Mutating a minibinder against a bacterial digeranylgeranylglycerophospholipid reductase domain

The target is a bacterial protein containing a digeranylgeranylglycerophospholipid reductase catalytic domain. The binder is a 74-residue miniprotein with three helices.

Target sequence: MAESYDIVVVGAGPAGSNAARTAAQRGAKVLLIDRKQRIGLPVQCAELVSQWISRHASFTPKSIIQSTGEMIVHFPDRTTFKMKGLGYMLDRSLFDKELATSAILAGAEVSTGTKALEFSSGGILIQRDNKKEWVRAKVIIGADGVHSTVARSTQQPSLKVMAALQYEVVLFEPQSYVDIFFHPDYEGGYGWFFPKGRTANVGIGVIAPKTAGLPELLNDFLNLLNRSGKLPRIEIVSKTGGSIPCEPHQQAVFGNILLAGDAAGHAHPITGAGILNGILGGEMAGRISAEAVARGDMNHLANYEAEWREAFGNSLSYGVYKRGVLENNWNKPGIDFNSLIRKTWVGFKEYYEERRKRLTPPNLTFP

Starting binder: MIKEILYKLLKLIRKKKGRRFKKFKIYREYIVEEFKQTGEISFYIIMFIDIIIDNFEDIDEEIYDLFFELLDKR

Predicted structure:
Amino acid sequence: MAESYDIVVVGAGPAGSNAARTAAQRGAKVLLIDRKQRIGLPVQCAELVSQWISRHASFTPKSIIQSTGEMIVHFPDRTTFKMKGLGYMLDRSLFDKELATSAILAGAEVSTGTKALEFSSGGILIQRDNKKEWVRAKVIIGADGVHSTVARSTQQPSLKVMAALQYEVVLFEPQSYVDIFFHPDYEGGYGWFFPKGRTANVGIGVIAPKTAGLPELLNDFLNLLNRSGKLPRIEIVSKTGGSIPCEPHQQAVFGNILLAGDAAGHAHPITGAGILNGILGGEMAGRISAEAVARGDMNHLANYEAEWREAFGNSLSYGVYKRGVLENNWNKPGIDFNSLIRKTWVGFKEYYEERRKRLTPPNLTFP
Amino acid sequence: MIKEILYKLLKLIRKKKGRRFKKFKIYREYIVEEFKQTGEISFYIIMFIDIIIDNFEDIDEEIYDLFFELLDKR
């Protein structure tokens, strides 16, 4: 006989675990599944977050490898711009496990090594231990990342993505700040150097058509850091890569399906930062799903769409506009590259000037 | 002074959002706490202000004057 749940959450990353915790706290019968055997592994993230994430997720200092206090932005002409910013470098493997643990302690059931295969209005087909079985669910929350099977089932167009490659390297000189590097070769993206205790995450992100060149770009970036003295030796202890959504889906609610986190495209289109929005969206999705179940009213799920849009949707929409400005002008002959970056990076006044002059797209609309 | 401008901006946002202010309380808390610890208009403060002001239905020139003043003085 098929098991029956009120809510099945697909993906035990930050968005999914927080959705499962929130729904379980409200008395819903929740199953949280993840295709990975071990939650949090492999790590596919630069691991930098705002310190204020701690207000919305229950985790311990074990998940924090280092605090950071500043961001230094580097331009190709070697000018720099320094900004304060209270950040954490997380160990995402521990962080994700702690959030899933909080969901279990709230009453959610967790099943690892479990893939979501098919979706219907009455449930979800899963595979574990090489056996396929239907599980009954009133609500399905897709939080299964940028390549979301749940999002694909909604038949929306695939999201535009950035490609990223990152090495974790030994850090010979401690630092309390993070570095961002803009360069014409890092088309549509940037390079980073984020200290992580005795190691650093060093990576590059580029637009998806440039994915094949990314390993050479990262090696060139590491050699540049070596020649400049910033990285006296290149000693790699880990490698990871992945994709980051550059736009939200047009809809996050489809019948009994909700999308949260990268599965919904809730990362910032310019910076790629998505963990806070994923945690907030997960809370909303979990809460509203539990309410819909308790009320016996699936029309209530539409409130999730309104709520995430009000919370951060217009900020993402403006970011999508700026992503377009960045990409459309990146390769124009005669372009002032530094000016282009200042107009399209969230930390600069020039990013906001068009919004003030009423040149921004209307609210509530995404490309 | 940066502190005075920031709190004037937050007060103005609260006044103009009225009943909707509670929905953005979390971002305001982030801004205030980060400013208390840094004494400066940080990258994250800028991002959180952007989220808050992005939900105005009408362009508010006074809010943008204060925001740009913060961006100029950081």

The site is mostly helical, with some strand and loop. Binder helix 1 runs past the target's Glu310, His56 and Trp52. Helix 2 stretches from target Met83, Lys84 and Leu86 to Asn314, and helix 3 lies along target Lys349, Tyr352 and Arg356. All structures and binding outcomes here are computed, and none comes from an experiment.

Each mutant is built on the best design so far, which I call the working design, and compared with it.

1. F48M does essentially nothing to predicted binding. Binder Phe48, in helix 2, rests against target Trp52 and Leu276, while methionine reaches only the tryptophan. A flexible hydrophobic chain seems an adequate substitute for the ring, but the starting sequence remains the working design.

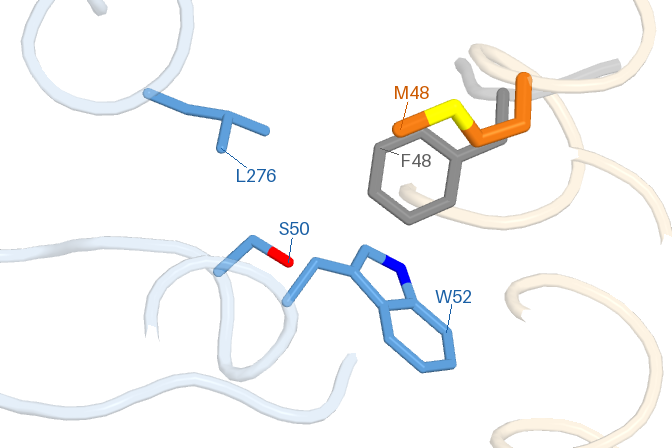
F48M beside target Ser50, Trp52 and Leu276, with the old side chain in gray, the new one in orange and target residues in blue. Throughout, dashed lines are the polar contacts of just the one model drawn; the text goes by what most predictions agree on, which may be fewer bonds.

2. For E34M+F67W, predicted affinity is much worse. Binder Glu34, in helix 1, hydrogen-bonds to target Trp52 and the backbone of Leu86. Methionine still touches Trp52 but makes neither bond. In helix 3, the new Trp67 meets target Tyr352 just as phenylalanine does. I suspect the missing hydrogen bonds, though this mutant cannot separate the two mutations. Both are dropped.

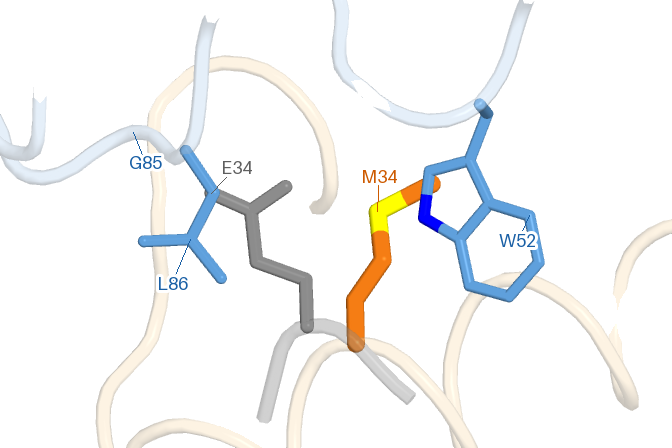
E34M with target Trp52, Gly85 and Leu86.

3. The computed call for L71F is a gain in binding. Binder Leu71, near the end of helix 3, touches only target Lys349, whereas phenylalanine also reaches Phe348 and Tyr352. The broader ring probably covers more of this patch of aromatic rings and lysine methylenes. L71F goes into the working design.

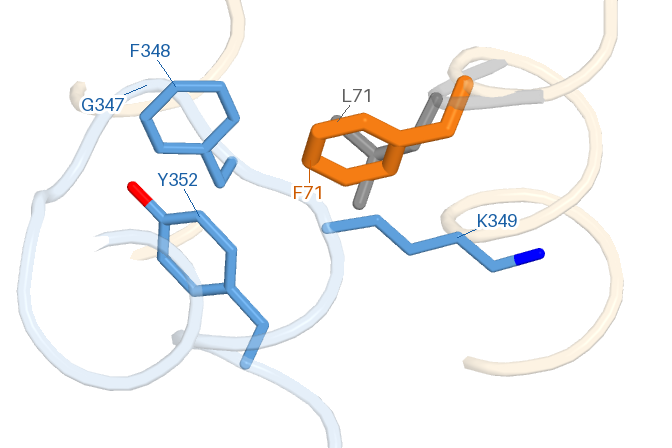
L71F with target Gly347, Phe348, Lys349 and Tyr352.

4. As I read the prediction, Y27E+N55A is a large loss for binding. Binder Tyr27, in helix 1, hydrogen-bonds to the backbone of target Ala311. The shorter, charged glutamate loses that bond and lies against Trp52 instead. Binder position 55 only grazes the target with either side chain. Further along helix 1, Tyr30 and Glu34 lose their hydrogen bonds to target His56 and Trp52, which suggests that Tyr27 helps seat the helix. Neither mutation is kept.

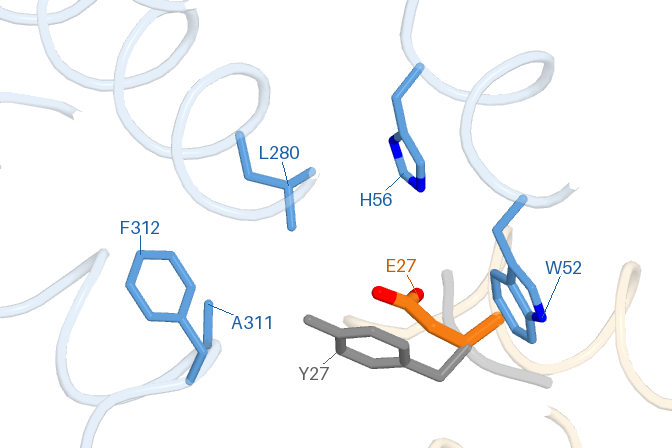
Y27E with target Trp52, His56, Leu280, Ala311 and Phe312.

5. With D54S+I59Y, the modelled hold on the target is firmer than the working design's. At the end of binder helix 2, Ser54 gives up the aspartate's salt bridges to target Arg355 and Arg358 but keeps the backbone hydrogen bond to Asn314. In the following loop, Ile59 touches target Arg358 and Leu359. Tyrosine lies against Arg356 and Arg358 and hydrogen-bonds to the Arg356 backbone. An aromatic ring suits the flat ends of arginines, so Tyr59 is a plausible source of the gain, but neither mutation is tried alone. Both are carried forward.

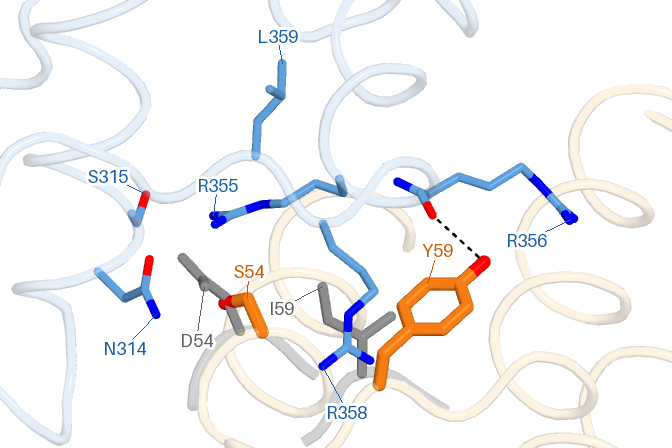
D54S+I59Y with target Asn314, Ser315, Arg355, Arg356, Arg358 and Leu359.

6. With I52M, predicted binding weakens. Neither side chain at this helix 2 position makes lasting contact with the target, so direct contacts don't explain it. Nearby, binder Ile51 loses touch with target Ser315, and Ser54 loses its backbone bond to Asn314, perhaps because methionine shifts the binder's own packing. Ile52 stays.

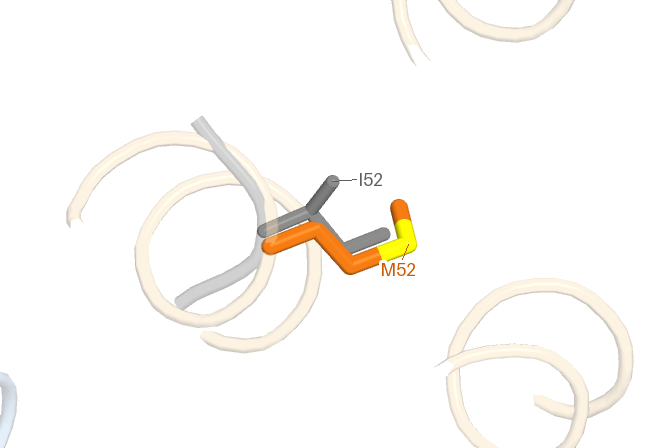
I52M, with no target residue close enough to draw.

7. What E34K+S54A does to computed binding is reduce it. Binder Ala54 reproduces the serine's contacts, but Lys34 merely brushes target Gln51 and Leu86. Lysine cannot accept hydrogen bonds as glutamate does, and the bonds to target Trp52 and Leu86 disappear, along with binder Tyr30's bond to His56. Position 34 is therefore the likelier cause. The working design is unchanged.

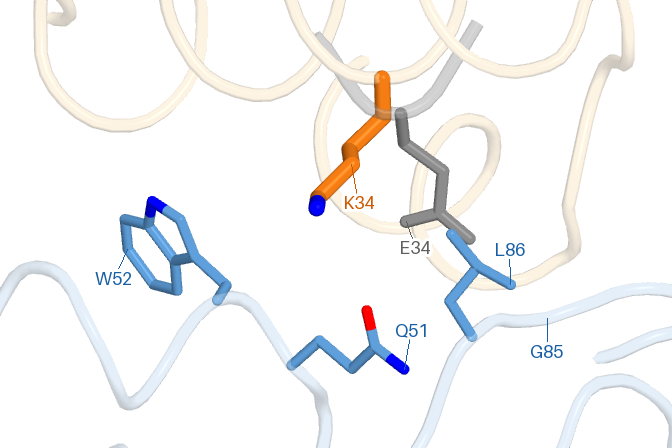
E34K with target Gln51, Trp52, Gly85 and Leu86.

8. For K23R+I51K, predicted affinity is maintained. In binder helix 1, Arg23 trades the lysine's salt bridge with target Glu310 for one with Glu283 and touches Met284 and Ala311, but it also nears the positive Arg287. In helix 2, Lys51 replaces the isoleucine's contact with target Ser315 by a hydrogen bond to Asn277. Gains and losses appear to cancel, and the pair is not adopted.

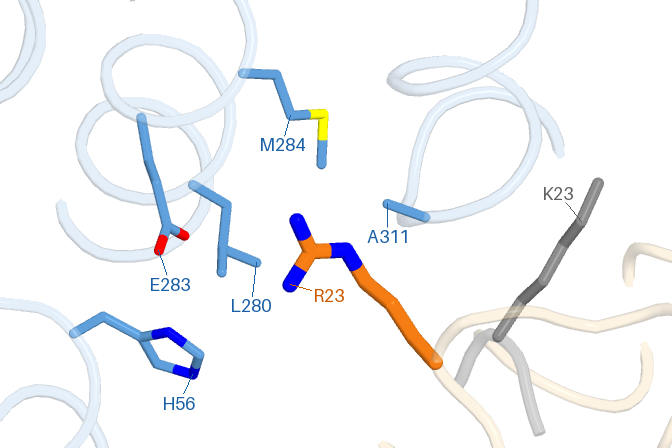
K23R with target His56, Leu280, Glu283, Met284 and Ala311, the old binder laid onto the new pose.

9. The call for K23R alone is no change in predicted binding. Binder Arg23 again touches target Ala311 and sits near Arg287, this time without a salt bridge. Binder Phe21 and Lys22 take up contact with target Glu310 as Phe24 loses it, so this stretch seems to have more than one workable arrangement. The tie also implies that I51K adds little in the previous mutant. Lys23 stays.

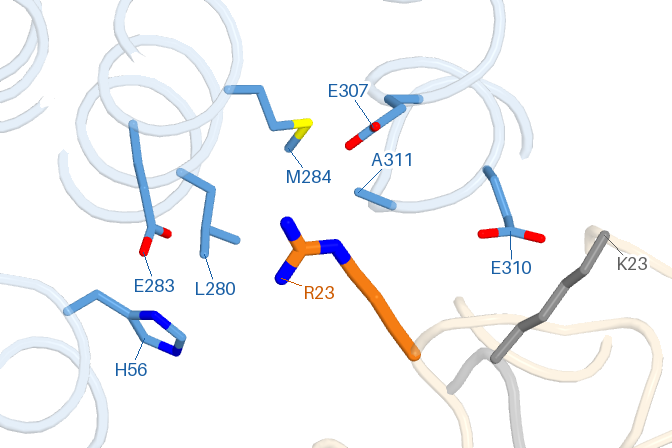
K23R with target His56, Leu280, Glu283, Met284, Glu307, Glu310 and Ala311.

10. The way I see it, Y64Q+F67W is a modelled loss for binding. Binder Tyr64, in helix 3, lies against target Arg355, while glutamine only skims Arg355 and Arg356. Trp67 again touches Tyr352 and finds no new partner. Losing the ring against arginine could explain the result, but F67W is now in two weaker mutants and may share the cost. Both mutations are discarded.

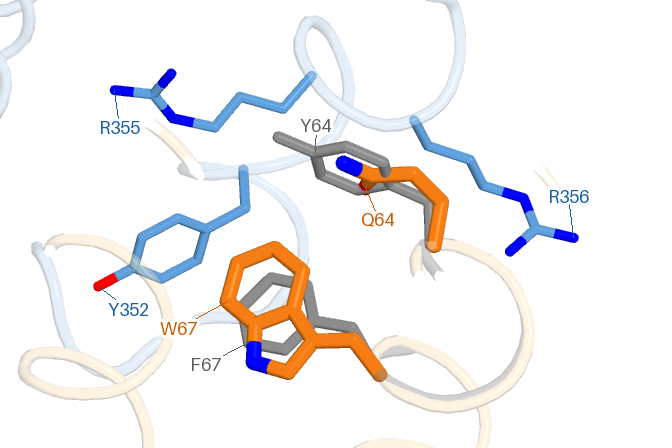
Y64Q+F67W with target Tyr352, Arg355 and Arg356.

11. With I53L, the computed hold on the target is neither firmer nor looser. Neither isomer at this helix 2 position stays in touch with the target. Binder Ser54 exchanges its hydrogen bond to target Asn314 for one to the Ser315 backbone, with no evident net effect. Ile53 is retained.

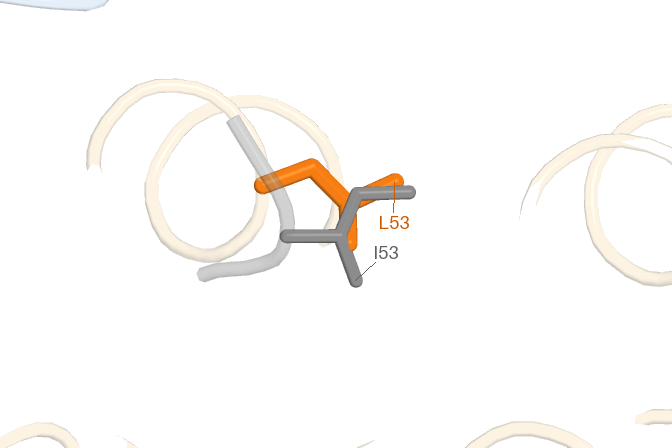
I53L, with no target residue near enough to show.

12. With I46V, predicted binding holds steady. Valine is one carbon smaller but still reaches target Tyr352 from binder helix 2, so the extra methyl group seems to matter little. The working design keeps Ile46.

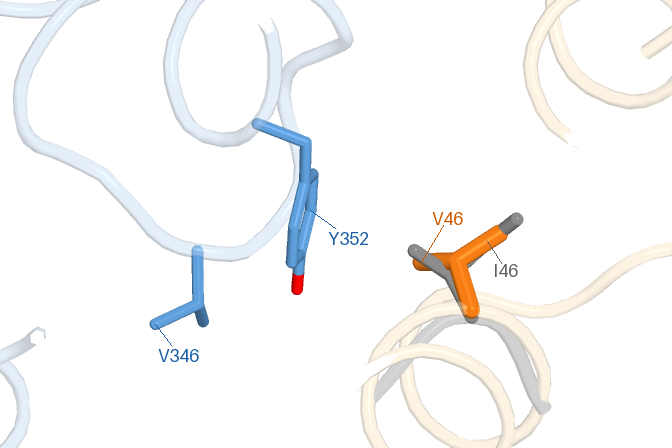
I46V with target Val346 and Tyr352.

13. F43Y+S54K reduces binding in the prediction. At the start of binder helix 2, Tyr43 keeps the phenylalanine's contacts with target Met71, Met83, Lys84 and Gly85, including the backbone-to-backbone hydrogen bond with Lys84. Binder Lys54 keeps the bond to target Asn314 but leaves Arg355 for Tyr318. A hydroxyl among methionines could be costly, as could a positive charge near Arg355, and this mutant cannot tell us which. Neither goes forward.

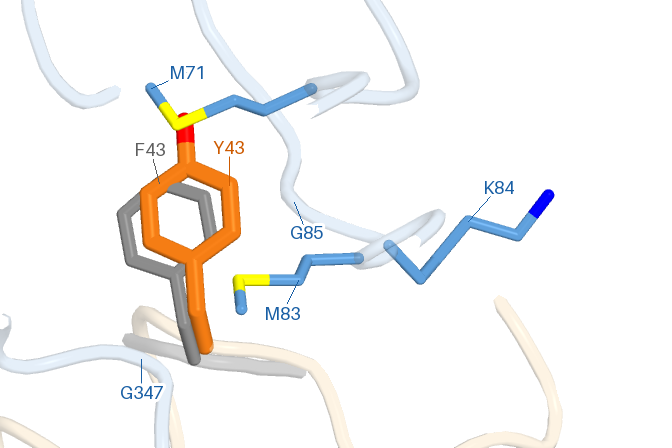
F43Y with target Met71, Met83, Lys84, Gly85 and Gly347.

14. For I26L, expected affinity stays about level. Binder Ile26, in helix 1, touches target His56 and Leu280, and leucine keeps only His56. Binder Phe21 and Lys22 move onto target Glu310, as they do with K23R, which may compensate. Ile26 remains.

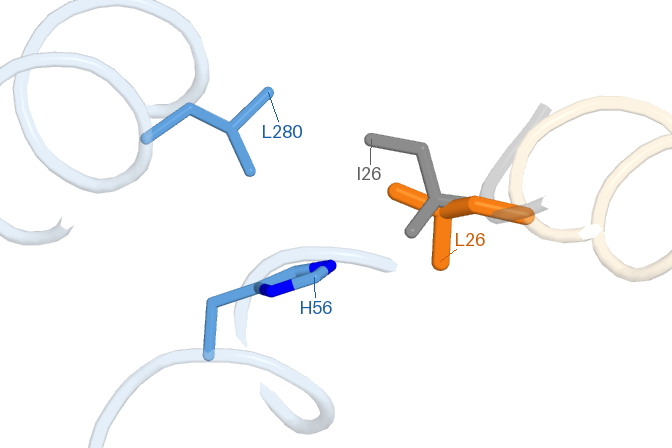
I26L with target His56 and Leu280.

15. The computed verdict on R74Q is no change in binding. Arg74, the binder's last residue, hydrogen-bonds to the backbone of target Gly347, while glutamine has no persistent partner. A bond from a presumably mobile chain end may be worth little. The mutation is not taken up.

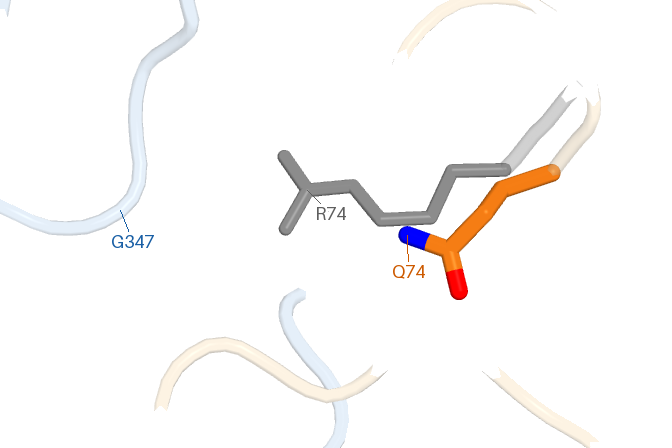
R74Q with target Gly347.

16. By my reading, Y27V+E34L is a large predicted loss for binding. Neither new side chain in binder helix 1 keeps hold of the target. Val27 lacks the tyrosine's reach and its bond to target Ala311, and Leu34 cannot hydrogen-bond to Trp52 or Leu86. This fits the earlier losses involving these positions, although each one's share is unknown. Both are rejected.

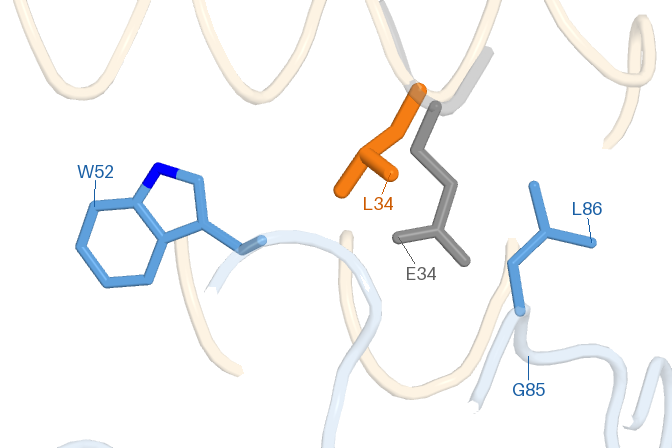
E34L with target Trp52, Gly85 and Leu86.

The best design overall is D54S+I59Y+L71F, from mutant 5. It is predicted to bind far better than the starting design, and its interface is modelled with confidence.

Final binder: MIKEILYKLLKLIRKKKGRRFKKFKIYREYIVEEFKQTGEISFYIIMFIDIIISNFEDYDEEIYDLFFELFDKR

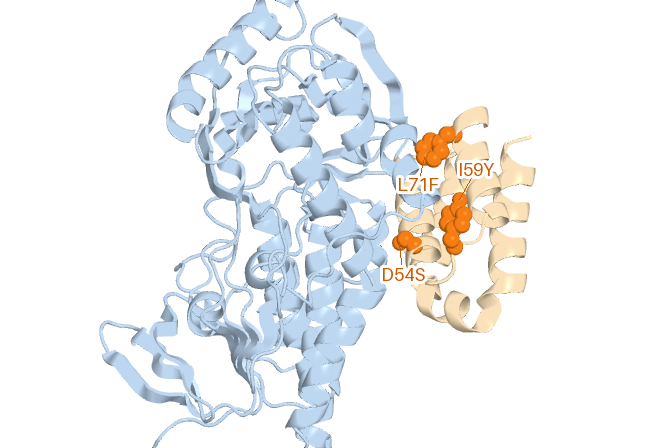
The whole final complex, with the target in pale blue, the binder in pale orange and the side chains that differ from the start as orange spheres.

So what does this target want? On binder helix 1, the predictions favor side chains that both make contact and hydrogen-bond: Tyr27 to target Ala311, Tyr30 to His56, and Glu34 to Trp52 and Leu86. Every mutant replacing Tyr27 or Glu34 fares worse, though always with a second mutation present.

Against the target's Lys349 to Arg358 stretch, the predictions favor aromatic rings. Binder Phe71 has the cleanest support, while the evidence for Tyr59 and Tyr64 comes from paired mutations. Phe67 and Phe68 complete that face. In helix 2, the favored design has Phe43 against the target's methionines and a small serine at position 54, where a salt bridge appears unnecessary.

Conservative swaps at binder positions 23, 26, 46, 48 and 53 make little predicted difference, as does glutamine at 74. The predictions argue against methionine at 52, even without direct contact, and against stripping the hydrogen-bonding groups from 27 and 34. With less certainty, they also disfavor Tyr43, Lys54, Gln64 and Trp67.